# Reading the Interface of a RelE Minibinder

The binder covers a surface of the bacterial addiction module toxin RelE where helices meet an N-terminal strand, a patch of hydrophobic side chains mixed with charged ones. The binder itself is a helical protein of 88 residues.

Target sequence: MELVVLKQAKRELKDAPKDIIEDVFALFDDLMAGKNLSMPISRPLPSIAKGLHELRLSGRSGEFRVFYVVRIEDAIYVLHATQKKKQELDRRTSDLLRLRIRSIGL

Starting binder: MSEELRALRRRVYAFGKRARAAGASEEERQRFKEELSEELRRNFPELANSDDPLFDALADAVVFLSMEPDADRGLAERMLRIYREFRR

The two are predicted to dock like this:
Amino acid sequence: MELVVLKQAKRELKDAPKDIIEDVFALFDDLMAGKNLSMPISRPLPSIAKGLHELRLSGRSGEFRVFYVVRIEDAIYVLHATQKKKQELDRRTSDLLRLRIRSIGL
Amino acid sequence: MSEELRALRRRVYAFGKRARAAGASEEERQRFKEELSEELRRNFPELANSDDPLFDALADAVVFLSMEPDADRGLAERMLRIYREFRR
């Protein structure tokens, strides 16, 4: 399985704490090895887009969210990463995710 | 597959196998991390000057994941691909 990290997502992950980044690497290794991720670690978000998922990471500085899309062609696109502010996704985040999904031509 | 990648795969897998069977102290894990980091810089030209927090996180992740019961020989290659993607 191939991994693609959008430039915007790289910038958002740049400021993440090291323990979050280590967890991100471990989860991406699992995904690239073809392992399934499920609740509670990975929540599907089909109401926003087909194949969209939210990774839920806990670190010393609080919780982090990483959003990725899994495609049938076996590519993983990492779209967005942010520190958790609220339990629910707001409209701004949903719109941002839709915009970035369109930008990869899927 | 390059000989450098083959050597890396062997070293990481061997460390994990030994650590699962006999344990690895914090000191042994840190020593292996340092050796791994040196091997990566020496043998993979795109990594020759890597010393940033992302590279450090890669090295820590490889050591930790190599000791997991389901670790396989593909770990080192996948982690390099992840790191390269972040640096691209």

Nothing here is measured at the bench: structures and binding effects alike are model predictions. Every mutation is in the binder, and each mutant is built on and compared with the baseline, the best design so far.

## R81L

Arg81, on binder helix 4, rests against target Met32. Can leucine do that job?

Result: The mutation is expected to reduce affinity sharply, and no reliable binding arrangement emerges. Leucine ought to suit methionine, so arginine's charge or reach may matter.

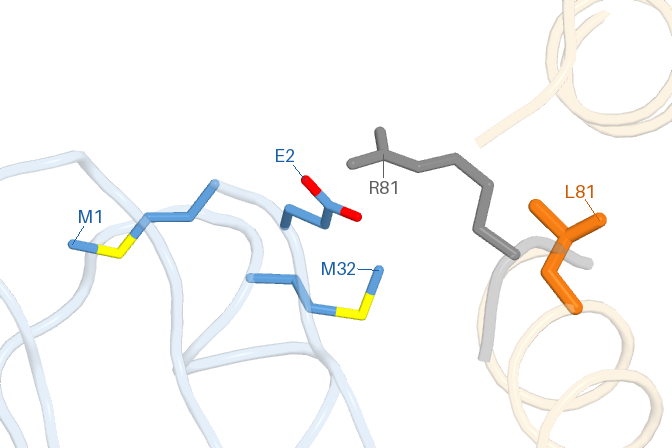
R81L beside target Met1, Glu2 and Met32, with the old side chain gray, the new one orange and target residues blue. These views use one predicted model apiece and draw its polar contacts as dashes; the discussion ignores those that don't recur across predictions.

## A57F and R78K

Ala57, on helix 3, touches target Ile21 and Phe25. Binder Arg78, on helix 4, forms a salt bridge with target Asp29 and contacts Met32 and Ala33. What happens with a ring and a shorter cation?

Result: Computed binding goes down steeply, leaving the binder's placement uncertain. Crowding, a poorer salt bridge or both could be responsible.

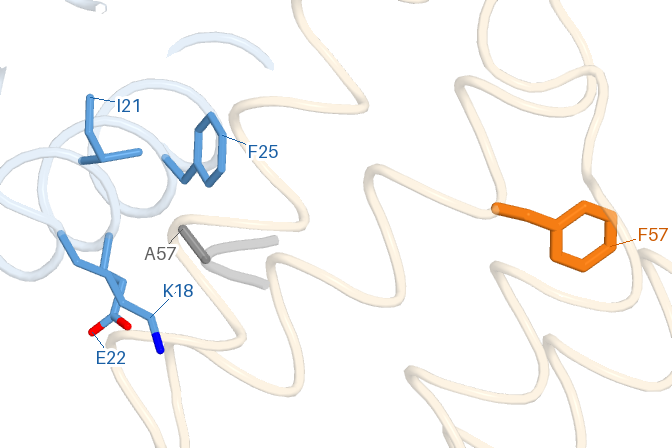
A57F, overlaid on the baseline pose, near target Lys18, Ile21, Glu22 and Phe25.

## L65V and R78N

Leu65, on helix 3, meets target Ala26, while binder Arg78 pairs with target Asp29. What does shortening both do?

Result: The pair is predicted to destabilize the complex greatly, with no dependable structure to inspect. Asparagine cannot form the salt bridge and valine may fall short, but their effects are not separated.

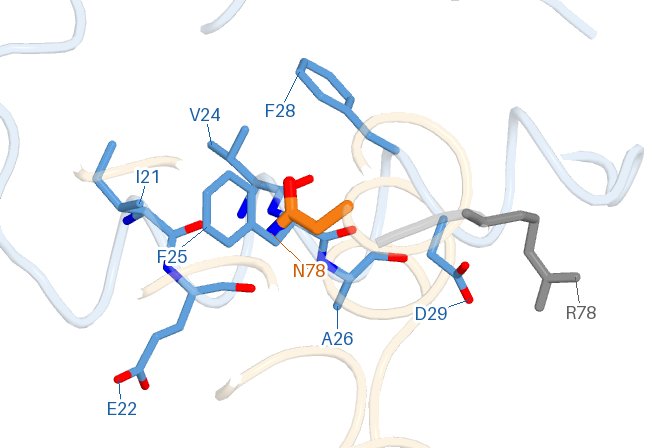
R78N, overlaid on the baseline pose, with target residues including Phe25, Ala26 and Asp29.

## K33F

Lys33, on helix 2, sits near another positive charge, target Lys18. How does a neutral ring compare?

Result: It is computed to be strongly unfavorable, and the docking becomes uncertain. The contacts do not explain this, since removing a repulsion should help.

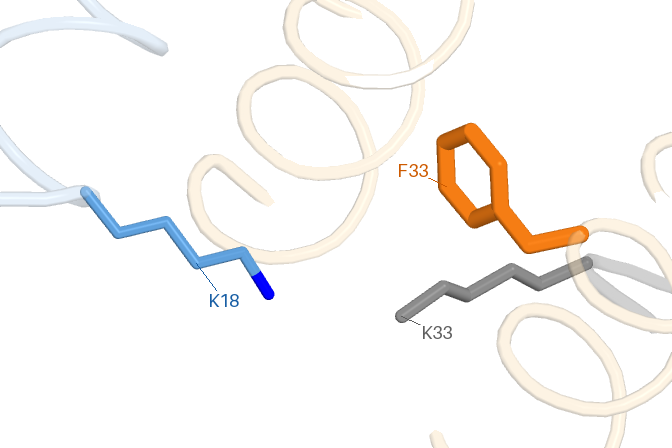
K33F and target Lys18, with the mutant placed in the baseline pose.

## K33G and E85Y

Lys33 neighbors target Lys18. Binder Glu85, on helix 4, lies along target Leu3, Val4 and Val5, hydrogen bonding to the Val5 backbone and, through its own backbone, to target Lys10. How do glycine and tyrosine fare?

Result: Together they are predicted to diminish binding severely, and no clear interface remains. Glycine may loosen helix 2, or tyrosine may fit the strand poorly.

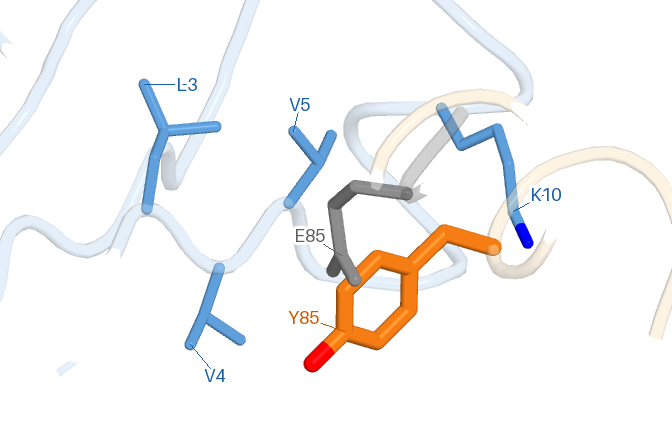
E85Y beside target Leu3, Val4, Val5 and Lys10.

## I82W

Ile82, on helix 4, nestles among target Leu3, Phe25, Phe28, Asp29 and Met32. What does a larger hydrophobic group do here?

Result: Tryptophan is expected to reduce affinity greatly, and the model cannot place the binder reliably. The site is probably too tight for an indole.

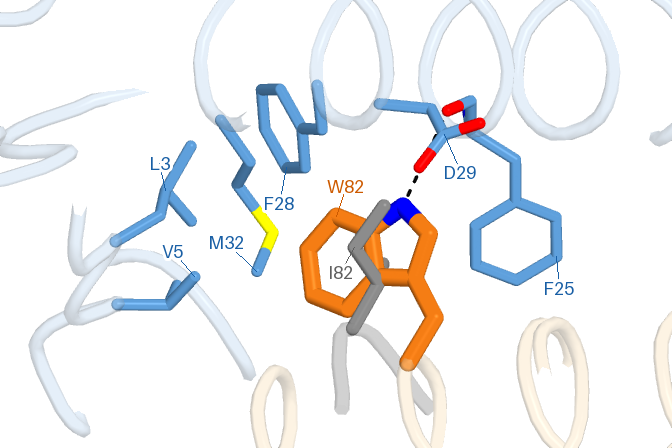
I82W among target Leu3, Val5, Phe25, Phe28, Asp29 and Met32.

## E85V and F86S

Glu85 lines the target strand, and its helix 4 neighbor Phe86 contacts target Leu13, Phe25 and Phe28. What follows when both shrink?

Result: Computed binding goes far down, with no trustworthy bound geometry. Serine plausibly gives up hydrophobic packing, though valine could contribute too.

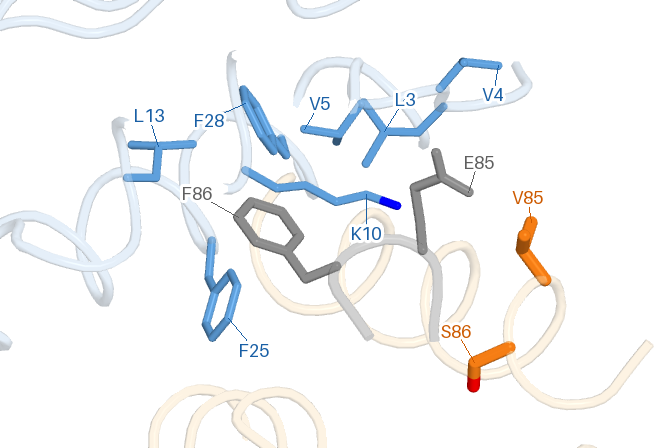
E85V and F86S, overlaid on the baseline pose, with target residues including Val5, Leu13, Phe25 and Phe28.

## F86W and R88Y

Phe86 occupies that hydrophobic patch. The binder's terminal Arg88 makes a backbone hydrogen bond to target Lys10 while carrying a like charge. Do tryptophan and tyrosine suit these places?

Result: The combination is computed to be highly unfavorable, and its contacts are unresolved. Tryptophan may be too bulky, but neither mutation is tested alone.

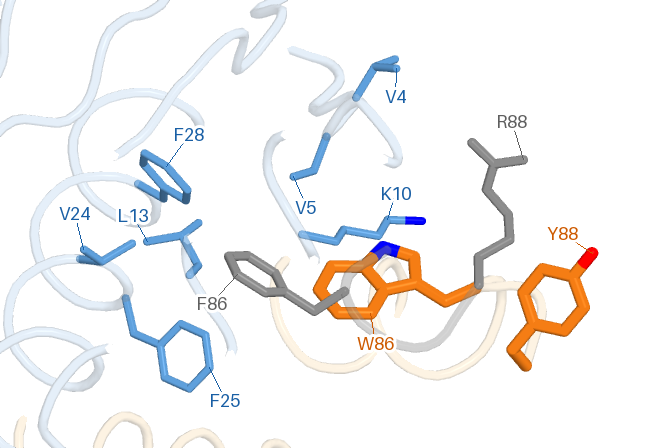
F86W and R88Y, overlaid on the baseline pose, with target residues including Lys10, Leu13, Phe25 and Phe28.

## K33L

Leucine favors helices and carries no charge. What if it replaces Lys33, near target Lys18?

Result: The swap is predicted to diminish binding greatly, again without a settled placement. All three replacements of Lys33 occur in poor mutants, suggesting a role within the binder that target contacts do not reveal.

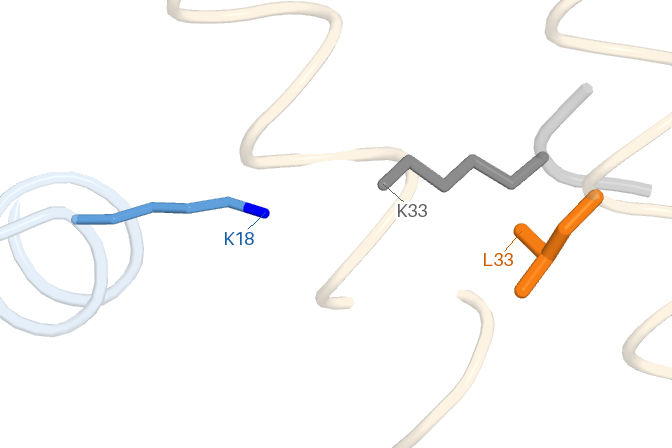
K33L and target Lys18, with the mutant placed in the baseline pose.

## E85I

Glu85 both touches the target strand and hydrogen bonds to it. Can a nonpolar side chain stand in?

Result: Computed binding is essentially unchanged, so the starting design remains the baseline. Ile85 keeps contact with target Val5 and the backbone bond to Lys10, but loses the strand hydrogen bond. Elsewhere, binder Leu58 and Tyr83 replace Ala57 against target Phe25, and binder Arg78 shifts its packing from target Met32 and Ala33 to Asp29. Gains and losses may cancel.

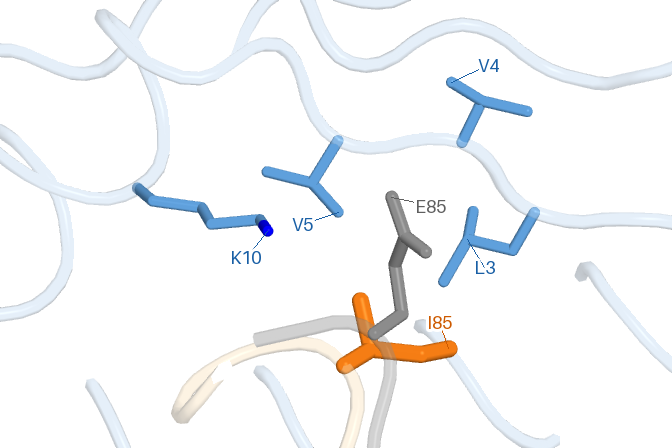
E85I beside target Leu3, Val4, Val5 and Lys10.

## A57E

Ala57 faces target Ile21 and Phe25, not far from target Lys18. What does an acid do there?

Result: Glutamate is predicted to destabilize the complex severely, leaving no credible docking. As with phenylalanine, size may be the trouble, here compounded by charge against a hydrophobic surface.

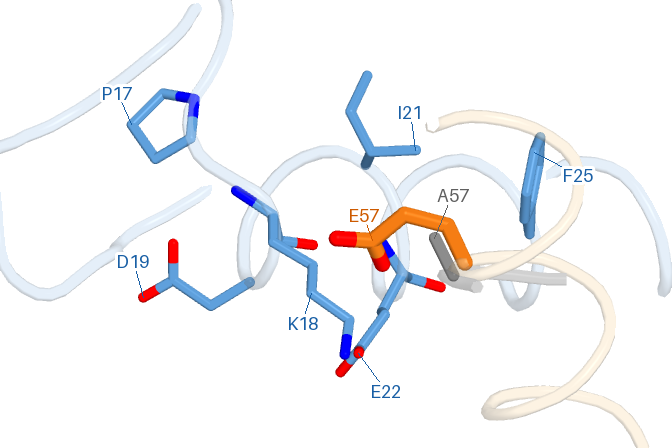
A57E, overlaid on the baseline pose, with target residues including Lys18, Ile21, Glu22 and Phe25.

## L58F

Leu58, on helix 3, only grazes target Phe25. How does phenylalanine compare?

Result: The mutation is expected to enhance affinity, and L58F joins the baseline. Phe58 settles against target Phe25, probably because the larger ring closes a gap. That appears to outweigh the packing lost by binder Asp56 on target Lys18 and by binder Ala57 on target Phe25.

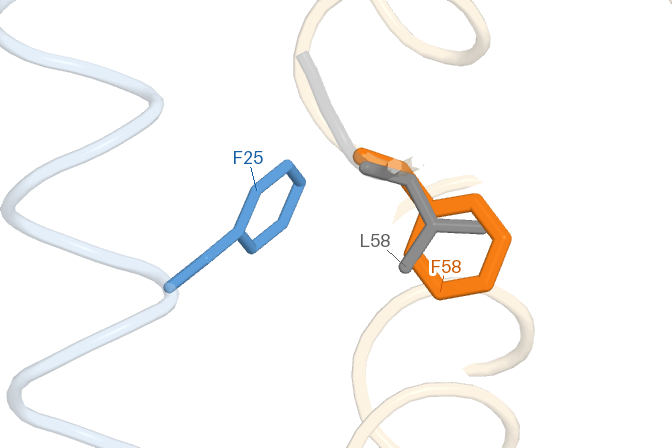
L58F next to target Phe25.

## M79I

Met79, on helix 4, contacts target Phe25 and Asp29. With Phe58 in place, can isoleucine substitute?

Result: A large reduction in affinity is expected, and the binding mode is unclear. Branching may prevent the fit that flexible methionine achieves.

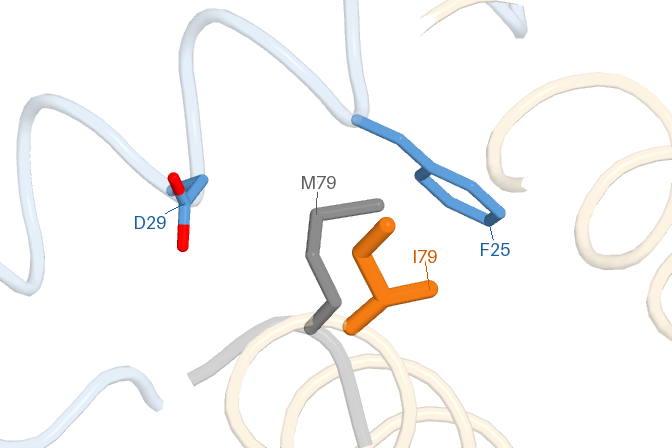
M79I beside target Phe25 and Asp29.

## M79L

Leucine branches farther from the backbone. How does it handle Met79's contacts with target Phe25 and Asp29?

Result: It too is computed to be strongly unfavorable, although both contacts persist. Binder Asp60, Tyr83 and Phe86 even gain packing on target Glu22, Phe25 and Val24, respectively, while binder Ala57 leaves target Lys18. These shifts do not explain the loss, but methionine's unbranched shape may matter.

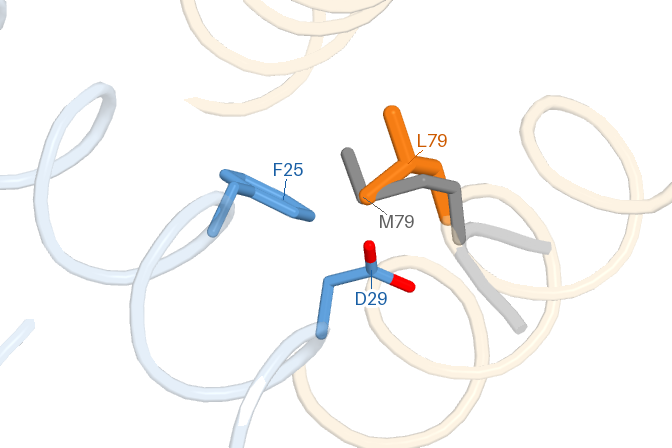
M79L beside target Phe25 and Asp29.

## R78K

Arg78 pairs with target Asp29 and lies across Met32 and Ala33. Is lysine, now as a single mutation, equivalent?

Result: Computed binding goes down sharply, and the complex is poorly defined. Charge alone seems insufficient; arginine's length and broad guanidinium group probably count.

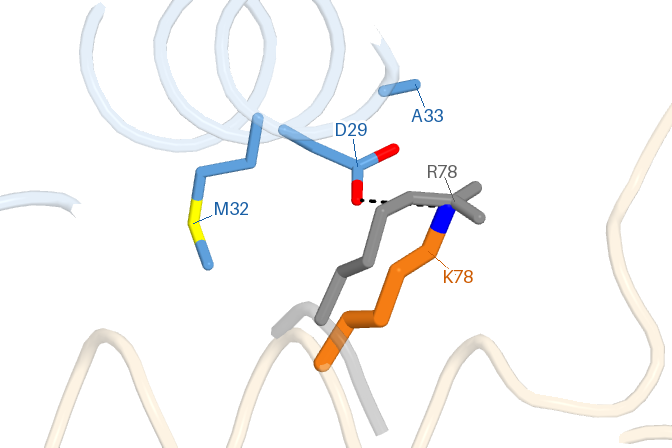
R78K near target Asp29, Met32 and Ala33.

## F64R and F86L

Phe64, on helix 3, has no consistent target contact. In this baseline, binder Phe86 touches target Val5, Leu13, Phe25 and Phe28. What comes of replacing both rings?

Result: The pair is predicted to boost binding, and both mutations are kept. Arg64 forms a salt bridge with target Asp23 and a hydrogen bond to the Glu22 backbone. Binder Leu86 retains only target Val5 and Phe25, and binder Tyr83 also reaches that ring. The new polar contacts may drive the gain, but neither mutation is isolated.

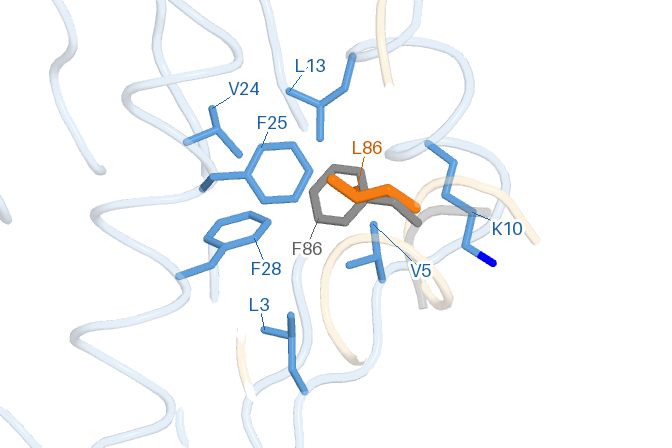
F86L with target residues including Val5, Leu13, Phe25 and Phe28.

## The design with L58F, F64R and F86L

This is the best design overall, predicted to bind far better than the start, with a confidently modelled interface.

Final binder: MSEELRALRRRVYAFGKRARAAGASEEERQRFKEELSEELRRNFPELANSDDPLFDAFADAVVRLSMEPDADRGLAERMLRIYRELRR

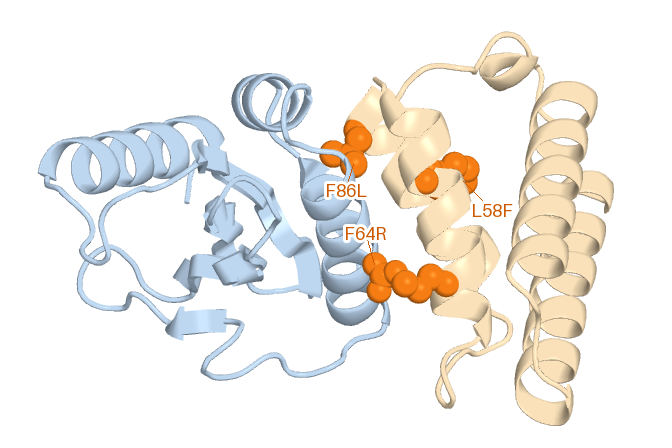
The final complex, with the target pale blue, the binder pale orange and side chains changed from the start as orange spheres.

## What does RelE want from a binder?

The predictions favor hydrophobic packing around target Phe25, supplied by helices 3 and 4. On the binder, that means an aromatic ring at 58, flexible methionine at 79, isoleucine at 82 and small alanine at 57. Leucine serves at 86, at least alongside Arg64.

Around this core, the favored design pairs charges: binder Arg78 with target Asp29, binder Arg81 with target Glu2, and binder Arg64 with target Asp23. Binder Asp56 and Asp60 meet target Lys18, and binder Asp70 meets target Lys35, though these acids are never varied. Binder position 85 accepts glutamate or isoleucine.

The predictions argue against enlarging binder residues 57 or 82, branching at 79, lysine at 78, leucine at 81 and hydrophobic replacements for Lys33.